# Mutations in a minibinder against an OB-fold protein

The target is an OB-fold nucleic acid binding domain-containing protein from Enterobacteriaceae. Its binding site comprises an exposed β-strand, neighbouring loops and a helix. All structures and outcomes here are computed, and none has been tested experimentally.

Target sequence: RYEDRTQLYKIGDLLPAIYATVEGEVLNCNISFGGRRMMTCQISDGTGILTMRFFNFNAAMKNSLATGRRVTAYGEIKRGNHGAEIIH

Starting binder, 78 residues: DNKYEANFDQRDYPVKIKDDIYYPVATLKVTRIKDGKKTTLHLLLFLNEDGDVLRFFAEGEDKEFTKEIVKALKKFLQ

This is the structural model for those sequences.
Amino acid sequence: RYEDRTQLYKIGDLLPAIYATVEGEVLNCNISFGGRRMMTCQISDGTGILTMRFFNFNAAMKNSLATGRRVTAYGEIKRGNHGAEIIH
Amino acid sequence: DNKYEANFDQRDYPVKIKDDIYYPVATLKVTRIKDGKKTTLHLLLFLNEDGDVLRFFAEGEDKEFTKEIVKALKKFLQ
């Protein structure tokens, strides 16, 4: 089910299985390669940390995810190993 | 079969080289998973407007390790 994309959630309030829009600052980005390729970026709004996970590097580069960059993210919230995440 | 993880830090703004081609400068702090060997690579990336990586150059202090890592990076970036 699809929720209103215009409502911002605090990252600390996120629950799995909802769709949410959040806004925050990029803290760091990491890549894995040589096997299954993956990029992750952690963002924070001061209330928690959300992980954005990309399996497509071109999609990640289009978002211009650099440390300190303020970004808006939308997607279904899932529980990952390090808390809430959105998979792109 | 080597697997790697890297911290990706884009240090400079992309500079337009030709019409609609941009290249960011990035630093990768790479760790090889099997033994924890580390190095730092400096990348020059050539992107189009869509974010596709057209090509890249990589430099690192450890020439042999850098060659190994670049082989895996080509698959990741392309």

The binder's first strand pairs with the target strand spanning C29 to F33, while its helix lies against target F33 and F57. Each mutant is built on and compared with the baseline, the best design so far. Mutations always refer to the binder.

## 1. Y4L+A72L

Y4, in the first strand, forms a backbone hydrogen bond with target F33 and packs against it, while helix residue A72 also contacts F33. Predicted affinity decreases sharply, and no reliable pose emerges. Removing an aromatic partner of F33 or crowding it with a larger helix residue could each be responsible.

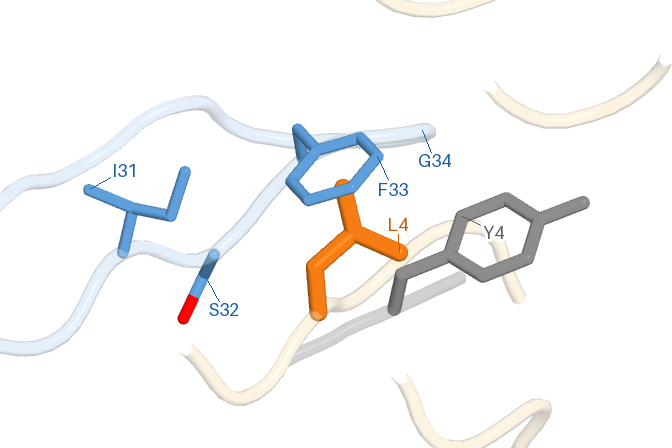
Y4L near target I31, F33 and G34, with the old side chain in gray, the new one in orange and target residues in blue. These views use one predicted model apiece and draw its polar contacts as dashes; some don't hold up in repeat predictions, and the text doesn't count them.

## 2. T39A+L77F

T39, in the fifth strand, has no consistent target contact, while L77, at the helix end, rests on target F57. The modelled interaction gets stronger, making this mutant the baseline.

F77 keeps the F57 contact and A39 stays off the interface. Binder D12 gains a salt bridge to target R69, while A6 stops packing on target I31. Aromatic pairing with F57 is a plausible benefit, although T39A may contribute indirectly.

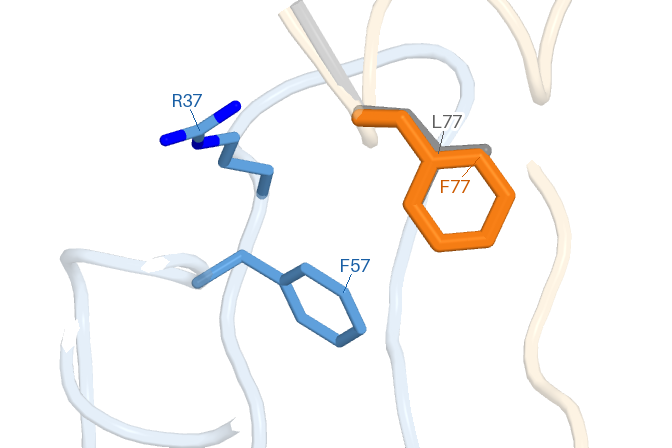
L77F beside target R37 and F57.

## 3. V30M+V53T

V30, in the fourth strand, grazes target F33, and loop residue V53 packs against target F57. The mutant shows a large drop in predicted affinity, with no dependable pose. Threonine matches valine's shape but may place a hydroxyl against a nonpolar ring; the longer methionine could also disturb packing.

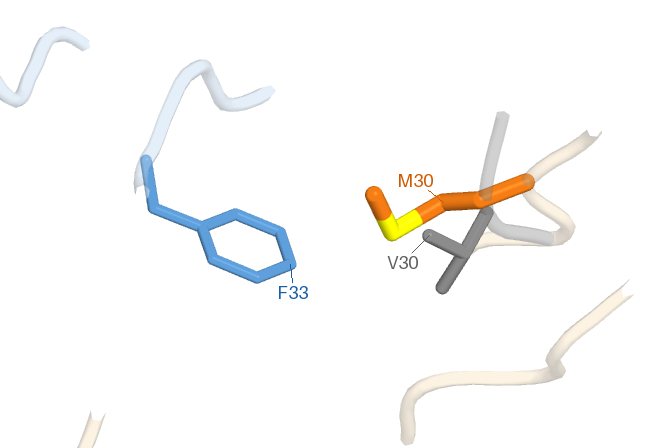
V30M near target F33.

## 4. D50Q+F77W

Loop residue D50 lightly touches target N58 and K62, and F77 lies against target F57. Here the modelled interaction gets weaker.

Q50 only brushes target N58, and W77 leaves F57 for marginal contact with target R37 and A59. Binder F8 trades target M39 for K62, and the D9 hydrogen bond to target T67 and D12 salt bridge to target R69 disappear. Tryptophan may be too bulky to sit where phenylalanine does.

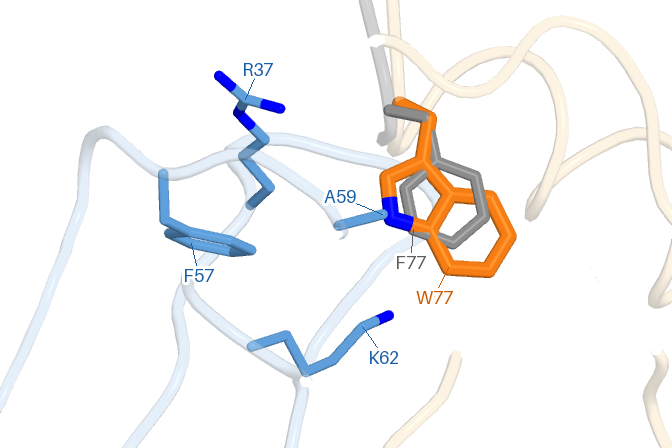
F77W with target R37, F57, A59 and K62.

## 5. A6S+G51N

A6 forms a backbone hydrogen bond with target I31, while loop residue G51 skims target N58, M61 and K62. Predicted affinity falls steeply, and the complex cannot be placed with confidence. Serine may be too polar beside I31, or the loop may need glycine's small size and backbone freedom.

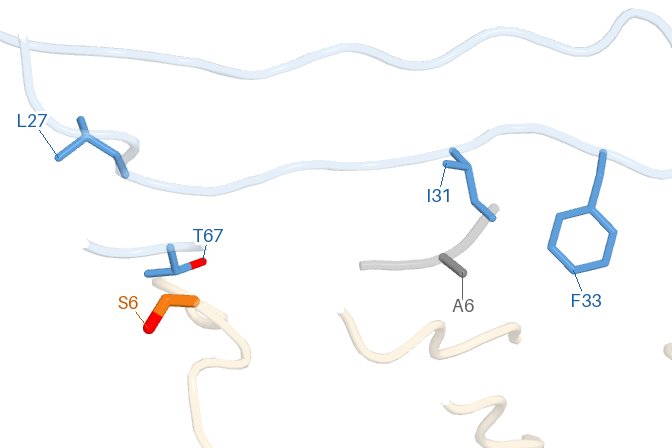
A6S near target I31 and F33.

## 6. F76S+F77M

Helix residue F76 packs against target I31, F33, R37 and F57, with a backbone hydrogen bond to R37. Its neighbour F77 also contacts target F57. The modelled interaction becomes much weaker, leaving no credible pose. Both rings are removed together, and serine in particular is probably too small and polar to fill the space between the target's phenylalanines.

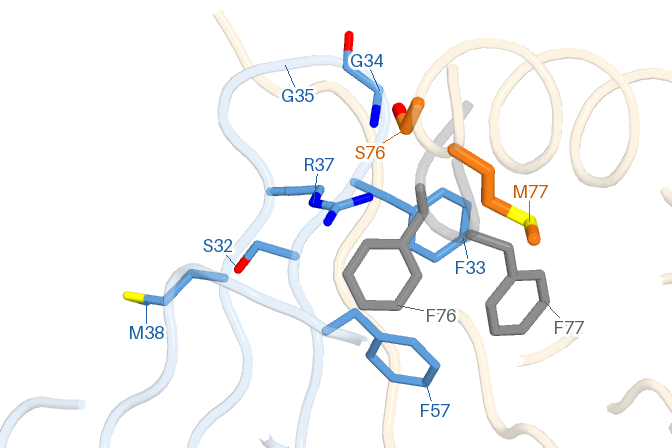
F76S+F77M among target F33, R37 and F57.

## 7. Y4S+D50W

Y4 pairs with and packs on target F33, whereas D50 makes only glancing contact with target N58 and K62. A large decrease in predicted affinity follows, without a reliable pose. As in mutant 1, the Y4 ring is gone, suggesting that it matters, though a bulky tryptophan in the loop is another possible cause.

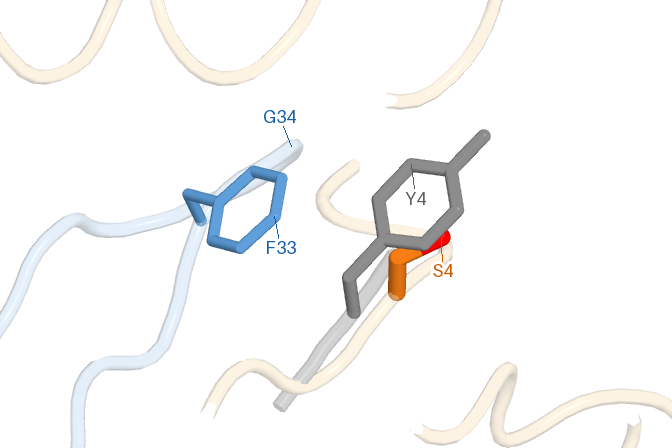
Y4S beside target F33 and G34.

## 8. F8M+L73P

F8 forms a backbone hydrogen bond with target C29 and packs on target C29 and M39. Helix residue L73 contacts target F33. The modelled interaction weakens greatly, and the pose is unresolved. Proline cannot donate a backbone hydrogen bond and probably distorts the helix, so little can be concluded about F8M itself.

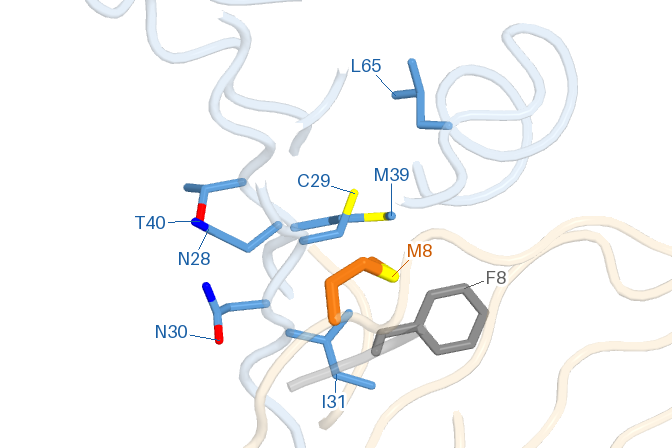
F8M near target C29, I31 and M39.

## 9. D52N+F77L

Loop residue D52 hydrogen-bonds to target N58, and F77 packs on target F57. Predicted affinity decreases markedly, with no trustworthy pose. The starting design docks with L77, so that reversion seems an incomplete explanation. Neutral asparagine may also accept the hydrogen bond from N58 less well than aspartate.

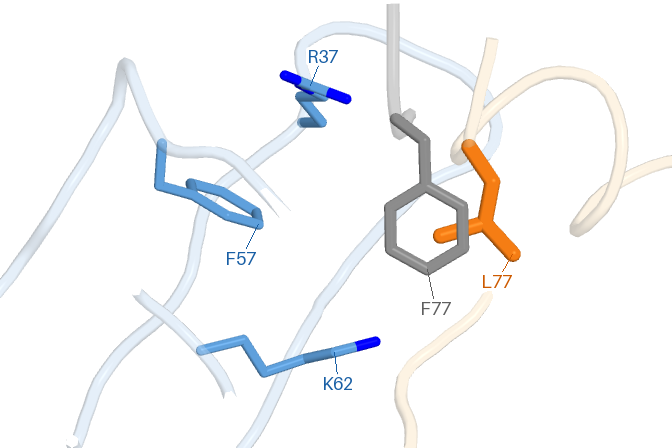
F77L with target R37, F57 and K62.

## 10. Y13N+V25R

Neither Y13, in a loop, nor V25, in the fourth strand, touches the target consistently. Predicted affinity increases, and both mutations join T39A+L77F in the baseline.

N13 just reaches target R69, R25 remains off the interface, and the D12 salt bridge to target R69 is lost. These contacts do not explain the gain, which may arise within the binder's own fold.

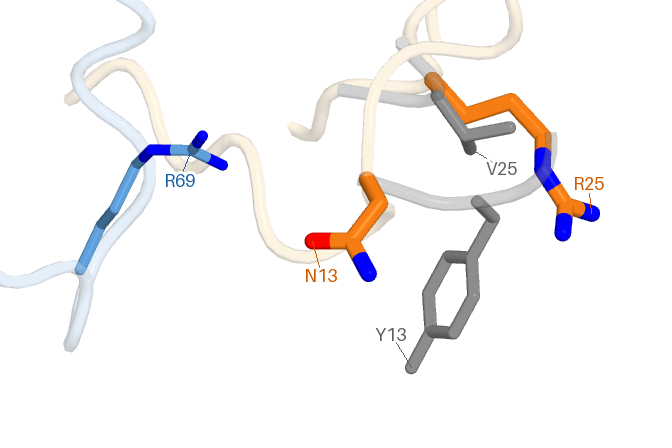
Y13N+V25R, shown with target R69.

## 11. F8I+A72D

In this baseline, F8 pairs with target C29 and packs against target M39, F57 and M61. A72 contacts target F33. The result is a weaker modelled interaction.

I8 keeps the backbone bond but packs on target I31 instead, and D72 contacts target F33 and G34. Binder N2 gains contacts with target S32, F33 and G35, while L28 loses target I31. Isoleucine seems too short to reach the methionines, and a charge against F33 may add a penalty.

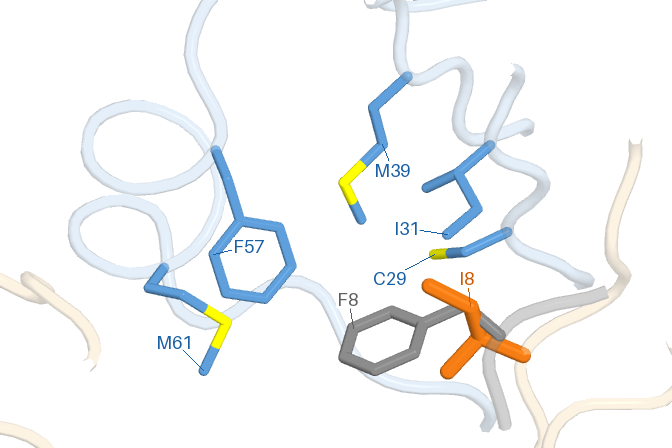
F8I among target C29, I31, M39, F57 and M61.

## 12. N2L+F76L

N2, near the amino terminus, brushes target F33 and G34, while F76 sits among target I31, F33, R37 and F57. Predicted affinity drops substantially, and no convincing pose is found. Given the marginal contacts of N2, F76L is the likelier cause. Together with mutant 6, this suggests that the pocket needs a large ring as well as hydrophobicity.

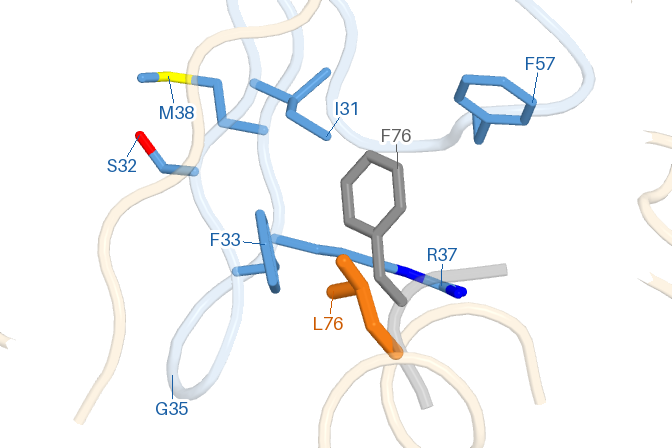
F76L surrounded by target I31, F33, R37 and F57.

## 13. F8I+K74E

F8 bonds to the target C29 backbone and lies against target M39, F57 and M61; helix residue K74 has no regular target contact. The modelled interaction gets weaker.

The pose shifts, with I8 bonding to and packing on target C29 and E74 still off the interface. Binder N7 gains a hydrogen bond to target N30, but L28, L47 and D52 lose target I31, M61 and N58, respectively. Both F8I mutants give up the same hydrophobic patch, which implicates the missing ring without isolating its effect.

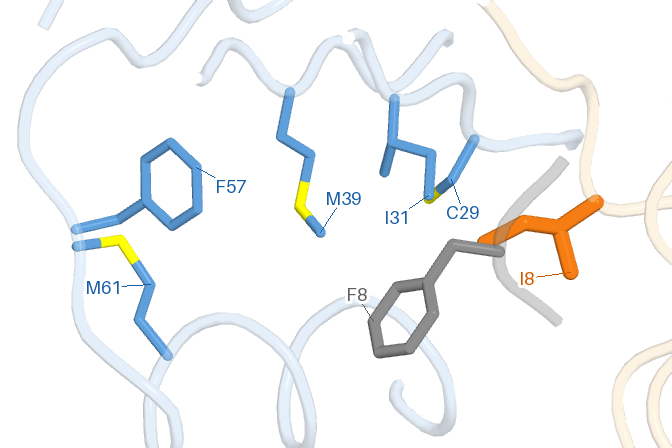
F8I with target C29, I31, M39, F57 and M61.

## 14. L45Q+V53Q

L45, in the fifth strand, lightly contacts target F57, against which V53 packs. There is a large loss of predicted affinity.

Neither glutamine holds a target contact. Binder N2 picks up target S32, F33 and G35, but N7, L47 and D52 lose target C29, M61 and N58, respectively. Polar amides are probably poor replacements for the nonpolar surface facing F57.

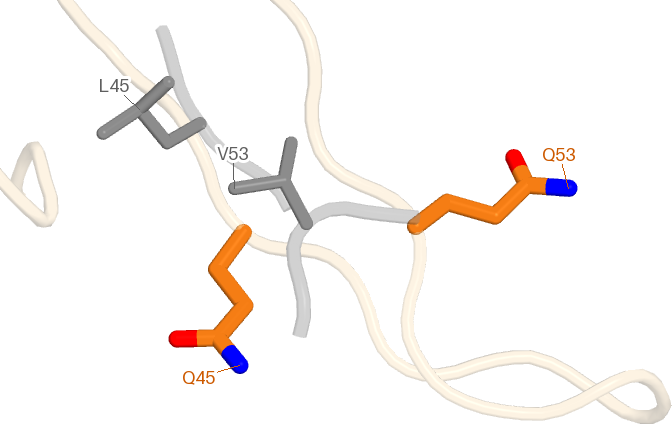
Close-up of L45Q+V53Q.

## 15. D1E+A6D

Terminal residue D1 grazes target G34, while A6 both pairs with and packs on target I31. The modelled interaction is far weaker and lacks a reliable pose. D1E is conservative, so suspicion falls on A6D, which puts a charge beside a hydrophobic side chain. This agrees with the result for serine in mutant 5.

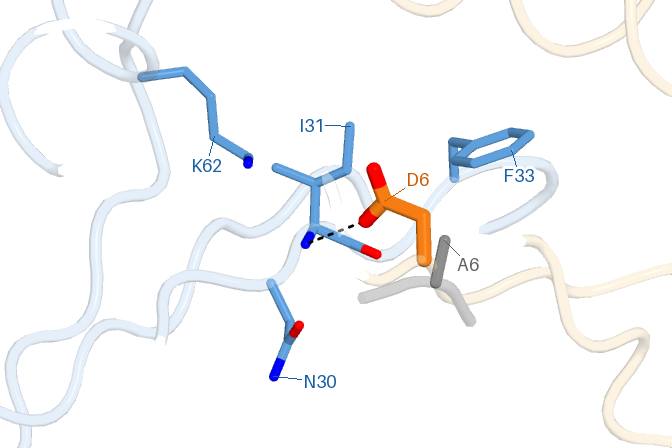
A6D near target N30, I31 and F33.

## 16. G51A+V53A

G51 lies lightly against target F57, N58, M61 and K62, and V53 packs on target F57. Predicted affinity decreases sharply.

The pose moves and neither alanine keeps a target contact. Binder Y4 gains target G34 and A6 bonds to target N30, but F8, L28 and L47 lose target M39, I31 and M61, respectively. Alanine may be too small at position 53, too restrictive at position 51, or both.

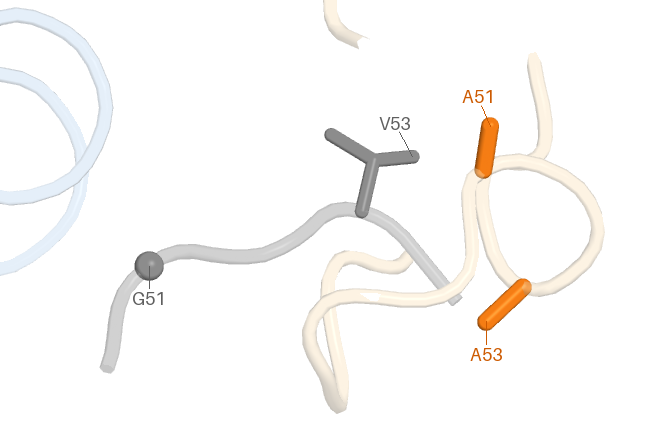
Close-up of G51A+V53A.

## The best design and what the target favors

The best design is mutant 10, carrying Y13N+V25R+T39A+L77F. Its predicted affinity is far higher than that of the starting binder, and its interface is modelled with confidence.

Final sequence: DNKYEANFDQRDNPVKIKDDIYYPRATLKVTRIKDGKKATLHLLLFLNEDGDVLRFFAEGEDKEFTKEIVKALKKFFQ

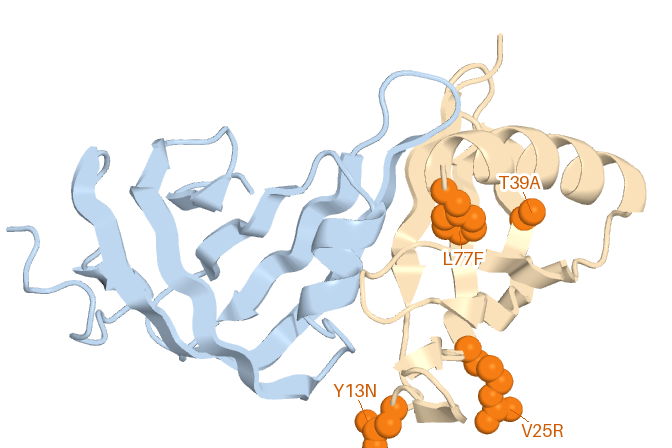
The final complex, with the target in pale blue, the binder in pale orange and side chains that differ from the start as orange spheres.

Because every mutant changes two positions, the preferences for individual residues are inferences. The predictions favor a binder strand that pairs through positions 4, 6 and 8 with target F33, I31 and C29. This strand appears to need an aromatic residue at 4, a small nonpolar one at 6, and phenylalanine at 8 to reach target M39, F57 and M61. Binder D9 and Q10 add hydrogen bonds to target T67.

On the helix, the predictions favor phenylalanine at 76, between target F33 and F57, and at 77, against F57. Nonpolar I69, A72 and L73 cover target F33, while L28 and L47 contact target I31 and M61. The binder loop beside the target helix does best with glycine at 51, aspartate at 52 to bond with target N58, and valine at 53 against target F57.

The changes to avoid are those that accompany weaker predicted binding: polar or charged residues facing target I31, F33 or F57, smaller replacements for the interface rings, tryptophan at 77, and proline within the helix.